# Design review: a minibinder against an XRE family regulator

The target was an XRE family transcriptional regulator from Poribacteria bacterium, possibly a single domain of it.

Target sequence: MEESKTKIEYEESSGNVFKDLGLPNPEERLAKAQLALMIYDIIDERGLTQVEAARILGISQPKVSALRNGRLASFSIERLFSFLF

Starting binder: SEPIRLHLTPERRERLKGEARGVIRRARRGEISPAEGADLINAAVARLVPNKGEQQEFFAALSMVMEEIEGRPPAEQVEYLHRFAAINIFSQ

All structures and effects described here were computed, not measured in experiments.

## The N-terminal loop and the patch around target L21 and L23

For the E2K and F90W mutant, predicted binding strength held steady. Binder position 2, in the N-terminal loop, only grazed target G15 with either charge, and W90 on helix 4 just reached target Y10. Both seemed too peripheral to matter, and the starting design remained the reference, the best design so far.

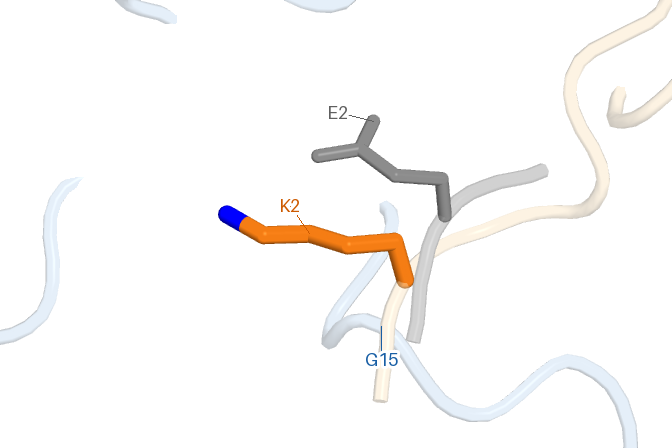
E2K beside target G15, with the old side chain in gray, the new one in orange and the target in blue. Dashes in these pictures mark polar contacts in a single prediction; some don't hold up in repeat predictions, and the text doesn't count them.

The short version for S1N with Y80N: far worse predicted binding. Binder S1 had only skimmed the target, whereas Y80 on helix 4 had rested against target L21 and L23. The mutant could not be placed reliably. Losing an aromatic cover over those leucines was the likelier cause, though neither mutation was tested alone.

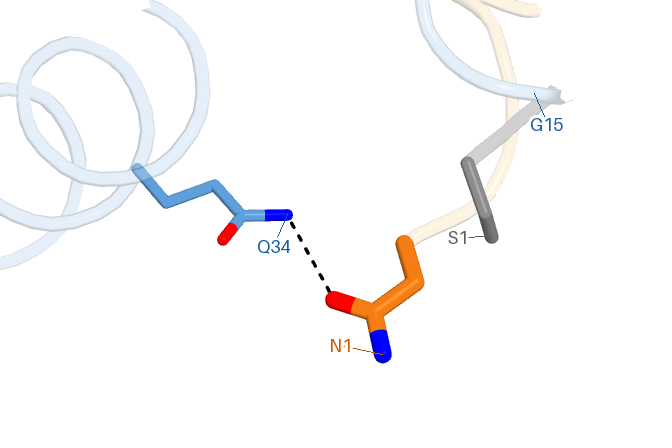
S1N with target G15 and Q34.

Computationally, the binder carrying S1P and E68R bound far less favorably than the reference. Binder E68 on helix 3 had lain against target L23 and P24 and formed a salt bridge with target R29. Arginine would set like charges together there, which may explain why no dependable complex emerged, although the proline could have contributed.

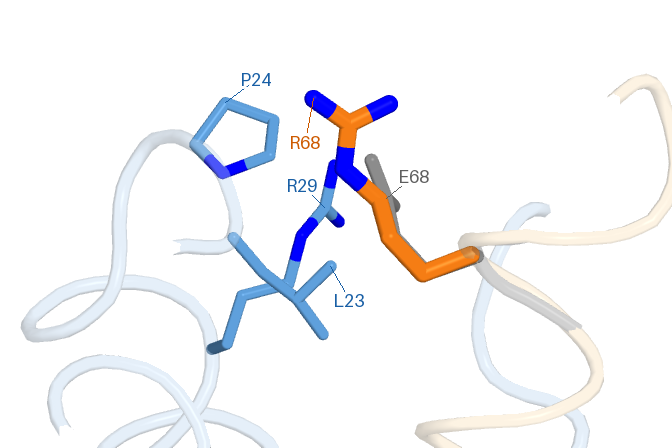
E68R laid onto the earlier design's pose, with target L23, P24 and R29.

## Helices 3 and 4 around target V17 and F18

With V65L and F84W, modelled binding weakened sharply. Binder V65 on helix 3 had nestled among target F18, L21 and L23, while F84 on helix 4 met target V17. Both replacements were hydrophobic but larger, and the mutant's position became uncertain, suggesting that at least one site lacked spare room.

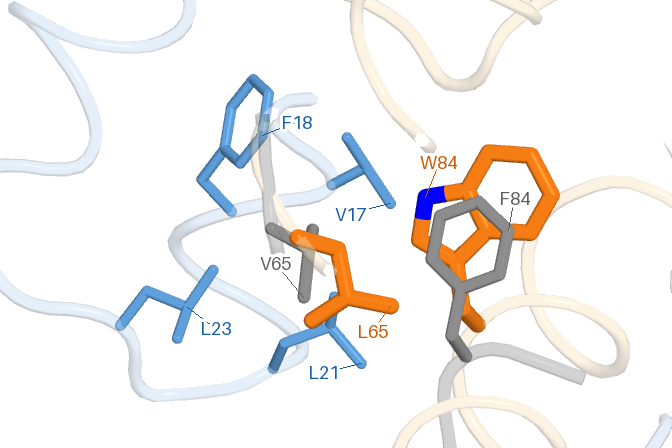
V65L and F84W with target V17, F18, L21 and L23.

For N88F, the prediction was better binding. The asparagine on helix 4 had hardly reached target V17, but phenylalanine packed against it, plausibly a better match for a nonpolar side chain. Elsewhere, binder A60 met target L37, binder I87 met target E11, and binder R83 gained a salt bridge to that glutamate. This mutant became the reference.

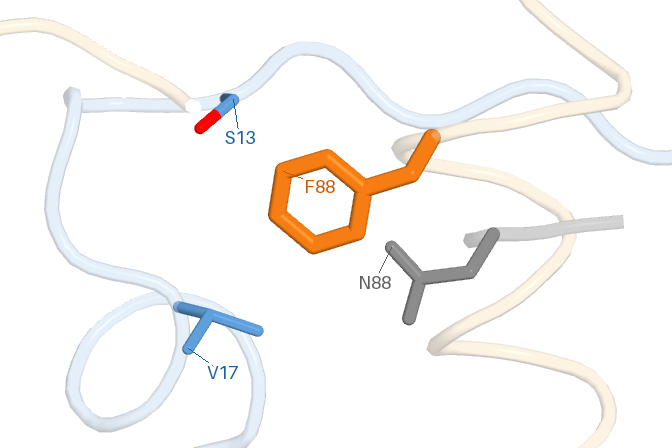
N88F with target S13 and V17.

The binder carrying M64V and R83Q was computed to bind much less well than the new reference, with no trustworthy placement. Binder M64 on helix 3 had reached among target F18, R29, A33, G70 and L72. Binder R83 had paired with target E11 and hydrogen-bonded to the backbone of target D20 and L21. Valine lacks methionine's reach and glutamine lacks arginine's charge, so either could have been responsible.

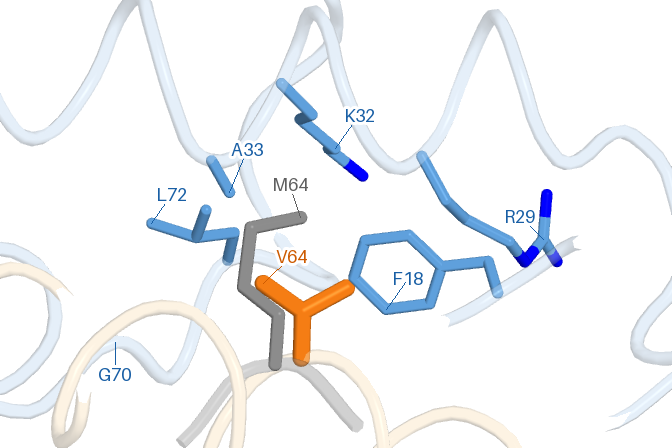
M64V with target F18, R29, K32, A33, G70 and L72.

## The acidic end of helix 3

For the P3E and E67H mutant, expected binding strength fell. Binder P3 had touched target G15, and binder E67 had lain along target R71 and A73, hydrogen-bonding to the backbone of target L72 and A73. Histidine may have been a poor substitute for a carboxylate there, but the complex was too uncertain to separate the mutations' effects.

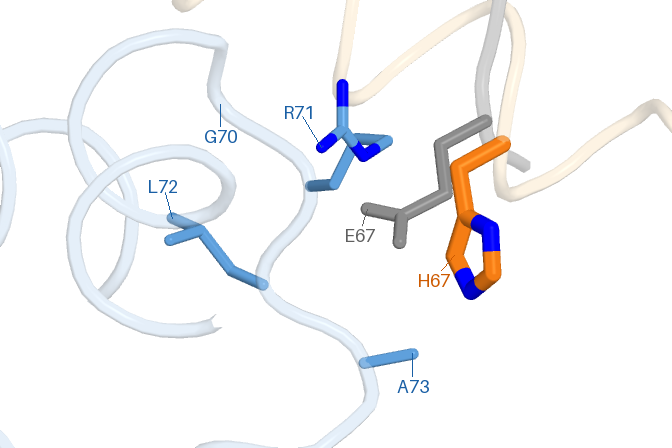
E67H with target G70, R71, L72 and A73.

In brief, E67D with I69V was predicted to bind worse. Aspartate kept the charge but only brushed target L72 and A73, losing the backbone hydrogen bonds, while binder position 69 stayed marginal to target L23. Contacts from binder A60 to target L37 and binder I87 to target D20 also lapsed. Glutamate's length appeared to matter, though I69V was not excluded.

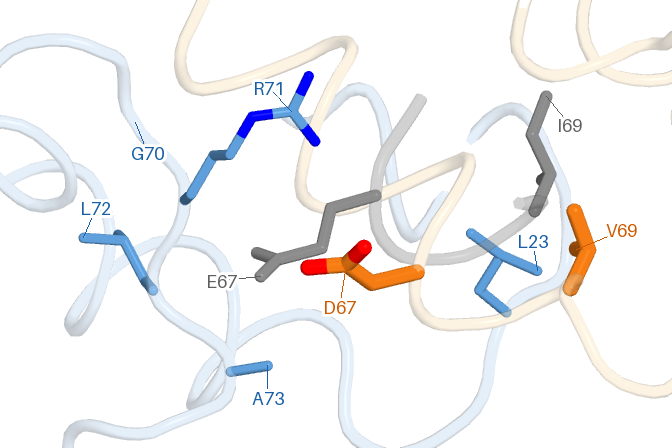
E67D and I69V with target L23 and G70 to A73.

In the calculations, the binder with E2R and E68R bound far more weakly than the reference and found no convincing orientation. Binder E2 had made no lasting contact, while E68R again removed the acidic partner of target R29. A repeated large loss with a different companion mutation strengthened the case for that salt bridge.

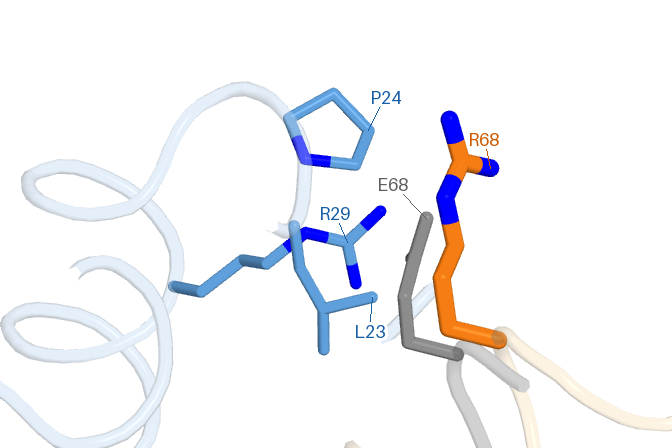
E68R with target L23, P24 and R29.

## Target Y40 and the edges of helix 4

For E2Q with Q56N, predicted affinity stayed about level. Binder Q56 on helix 3 had packed and hydrogen-bonded with target Y40, whereas the shorter asparagine merely skirted target L37, Y40 and D44. Binder A60 and I87 slipped from target L37 and D20, respectively, and binder position 2 stayed free. The hydrogen bond seemed dispensable, and the reference was kept.

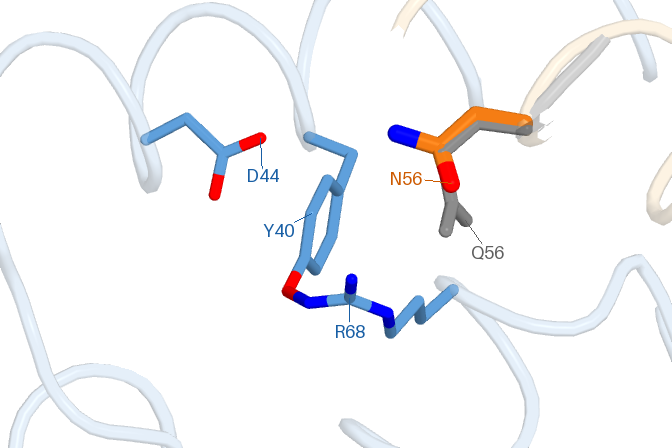
Q56N with target Y40, D44 and R68, the old binder laid onto the new pose.

The short version for E2D with S91Q: no change expected. Binder Q91 on helix 4 kept serine's hydrogen bond to the backbone of target E11 and added packing against target Y10 and E11, while binder D2 stayed out of contact. The extra packing brought no evident benefit, and neither mutation was retained.

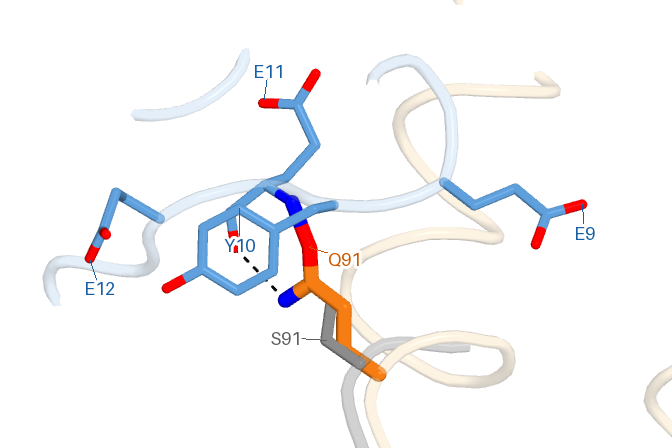
S91Q with target E9, Y10, E11 and E12.

Computationally, the F84Q and F88Y mutant compared unfavorably with the reference. Both binder phenylalanines had leaned on target V17, and their replacements could not be located with confidence. Each mutation added polarity beside a hydrophobic residue, a plausible cost that could not be assigned to either alone.

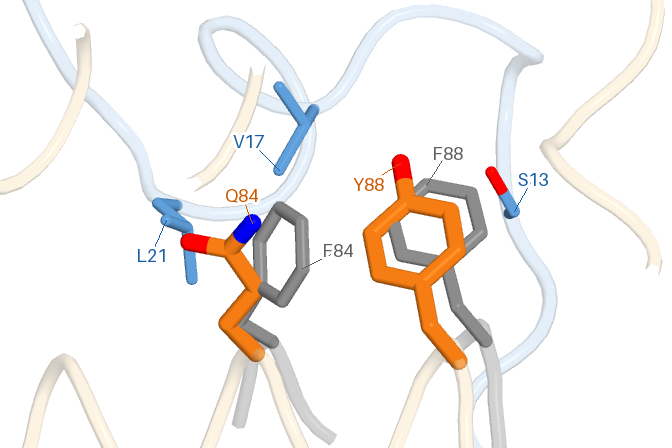
F84Q and F88Y with target S13, V17 and L21.

With R26K and H82Y, predicted binding strength shrank. Binder position 26 on helix 1 made no stable contact before or after, and Y82 on helix 4 gave up histidine's faint touch on target E9. Binder I87 also left target D20, but these small differences did not clearly explain the result.

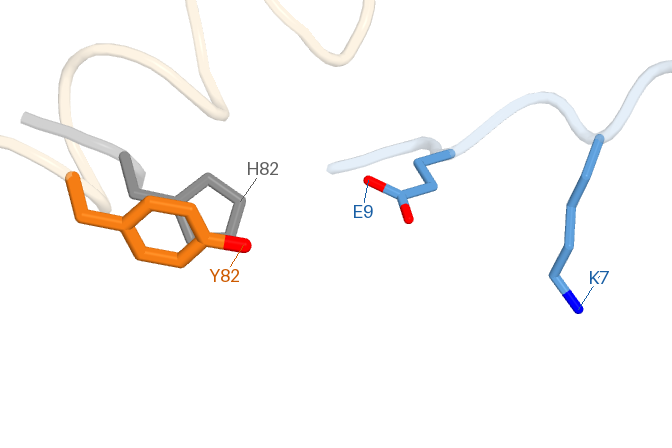
H82Y with target K7 and E9.

## Helix 3 between target L37 and N69

For F59Y with A61R, the computed result was better binding. Binder F59 had made no consistent contact, but tyrosine, with its added hydroxyl, packed and hydrogen-bonded with target N69. Binder R61 only brushed the surface around target V17 and A33. Binder R21 gained contact with target E9, while binder A60 lost target L37 and binder E67 lost its hold on target A73. The new hydrogen bond was an attractive but unisolated explanation, and both mutations entered the reference.

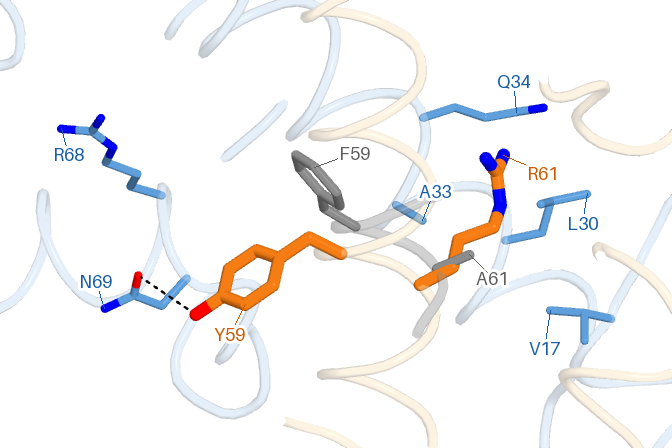
F59Y and A61R with target V17, L30, A33, Q34, R68 and N69.

The binder carrying E57Y was modelled to bind comparably to that reference. Glutamate and tyrosine both lay against target L37, and binder R61 settled onto target V17. An aromatic ring apparently offered little over glutamate's aliphatic stem here, so binder E57 stayed.

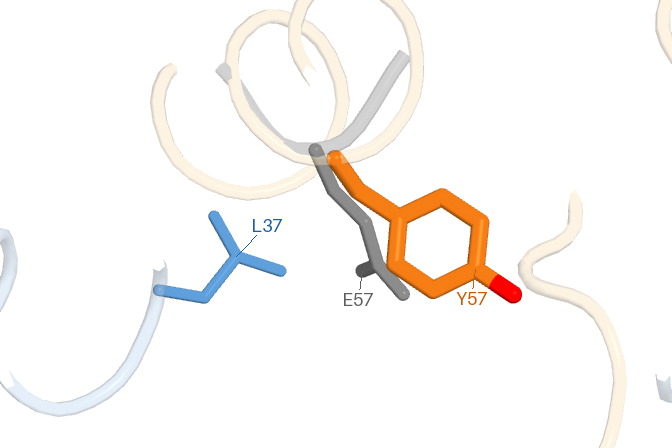
E57Y with target L37.

For the R47K and A60L mutant, predicted binding strength grew greatly. Binder position 47 on helix 2 remained away from the interface. Binder A60 had scarcely touched target G70, whereas leucine packed against target A33, L37 and Y40, probably filling a hydrophobic space that alanine left open. Binder R61 engaged target V17 and binder E67 recovered target A73, although binder Q56 lost a hydrogen bond to the backbone of target R68. The contacts pointed to leucine without isolating it, and the double mutant became the reference.

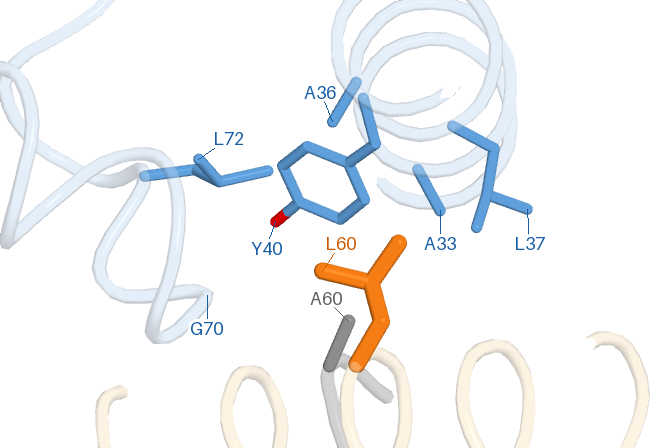
A60L with target A33, A36, L37, Y40, G70 and L72.

The prediction for L60E with E68N: likely far worse binding. One mutation put a charge where leucine had met target A33, L37 and Y40, and the other removed the charge facing target R29. No reliable complex was obtained, and either mismatch could have accounted for the loss.

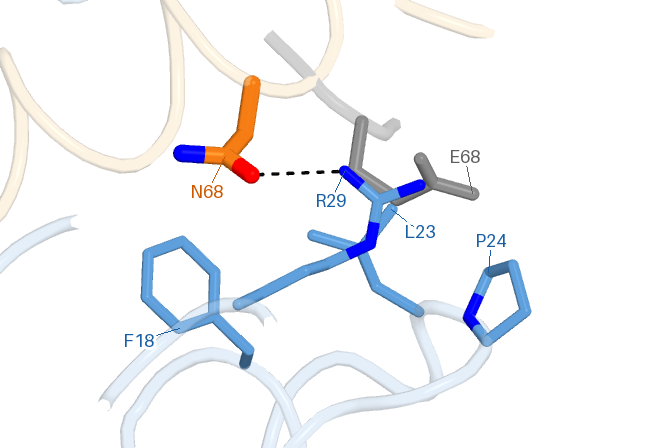
E68N with target F18, L23, P24 and R29.

## Helix 4 beside target E9 and E11

Computationally, the A86P mutant bound less favorably than the reference. Alanine's slight contact with target E9 and E11 disappeared, as did the salt bridges from binder R21 to target E9 and binder R83 to target E11. Binder L60 also lost target Y40, and new packing by binder M64, F84 and I87 did not compensate. Proline lacks a backbone hydrogen-bond donor and may have distorted helix 4.

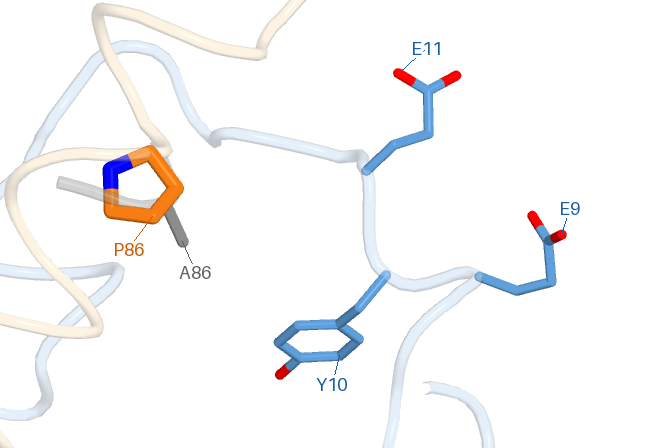
A86P with target E9, Y10 and E11.

## What this target wants from a binder

The best design carried R47K, F59Y, A60L, A61R and N88F. It was predicted to bind far better than the starting design, with a confidently modelled interface.

Final binder: SEPIRLHLTPERRERLKGEARGVIRRARRGEISPAEGADLINAAVAKLVPNKGEQQEFYLRLSMVMEEIEGRPPAEQVEYLHRFAAIFIFSQ

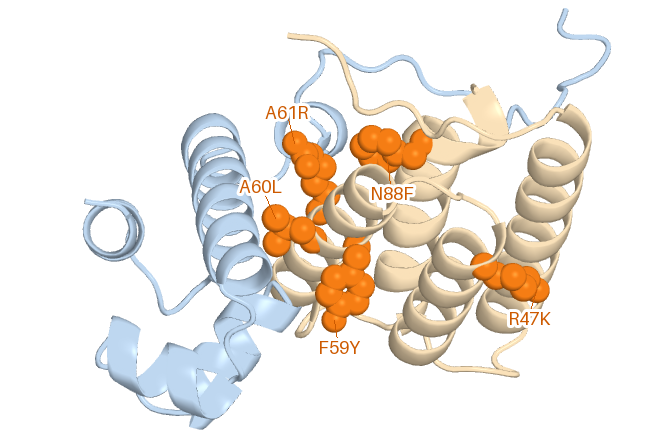
The whole final complex, with the target in pale blue, the binder in pale orange and side chains that differ from the start as orange spheres.

The predictions favored a hydrophobic face on binder helices 3 and 4. It placed leucine at 60 against target A33, L37 and Y40, methionine at 64 and valine at 65 around target F18, tyrosine at 80 over target L21 and L23, and phenylalanines at 84 and 88 on target V17. Only N88F was shown to improve the prediction by itself.

Around that face, they favored specific polar partners: binder E68 for target R29, a full-length glutamate at 67 for the backbone of target L72 and A73, binder R83 for target E11, and binder Y59 for target N69. Binder positions 2, 56, 57, 90 and 91 accepted substitutions without benefit. The changes to avoid, inferred mostly from paired mutations, were removing the negative charge at 68, shortening 64 or 67, enlarging 65 and 84 together, making the hydrophobic face more polar, and putting proline at 86.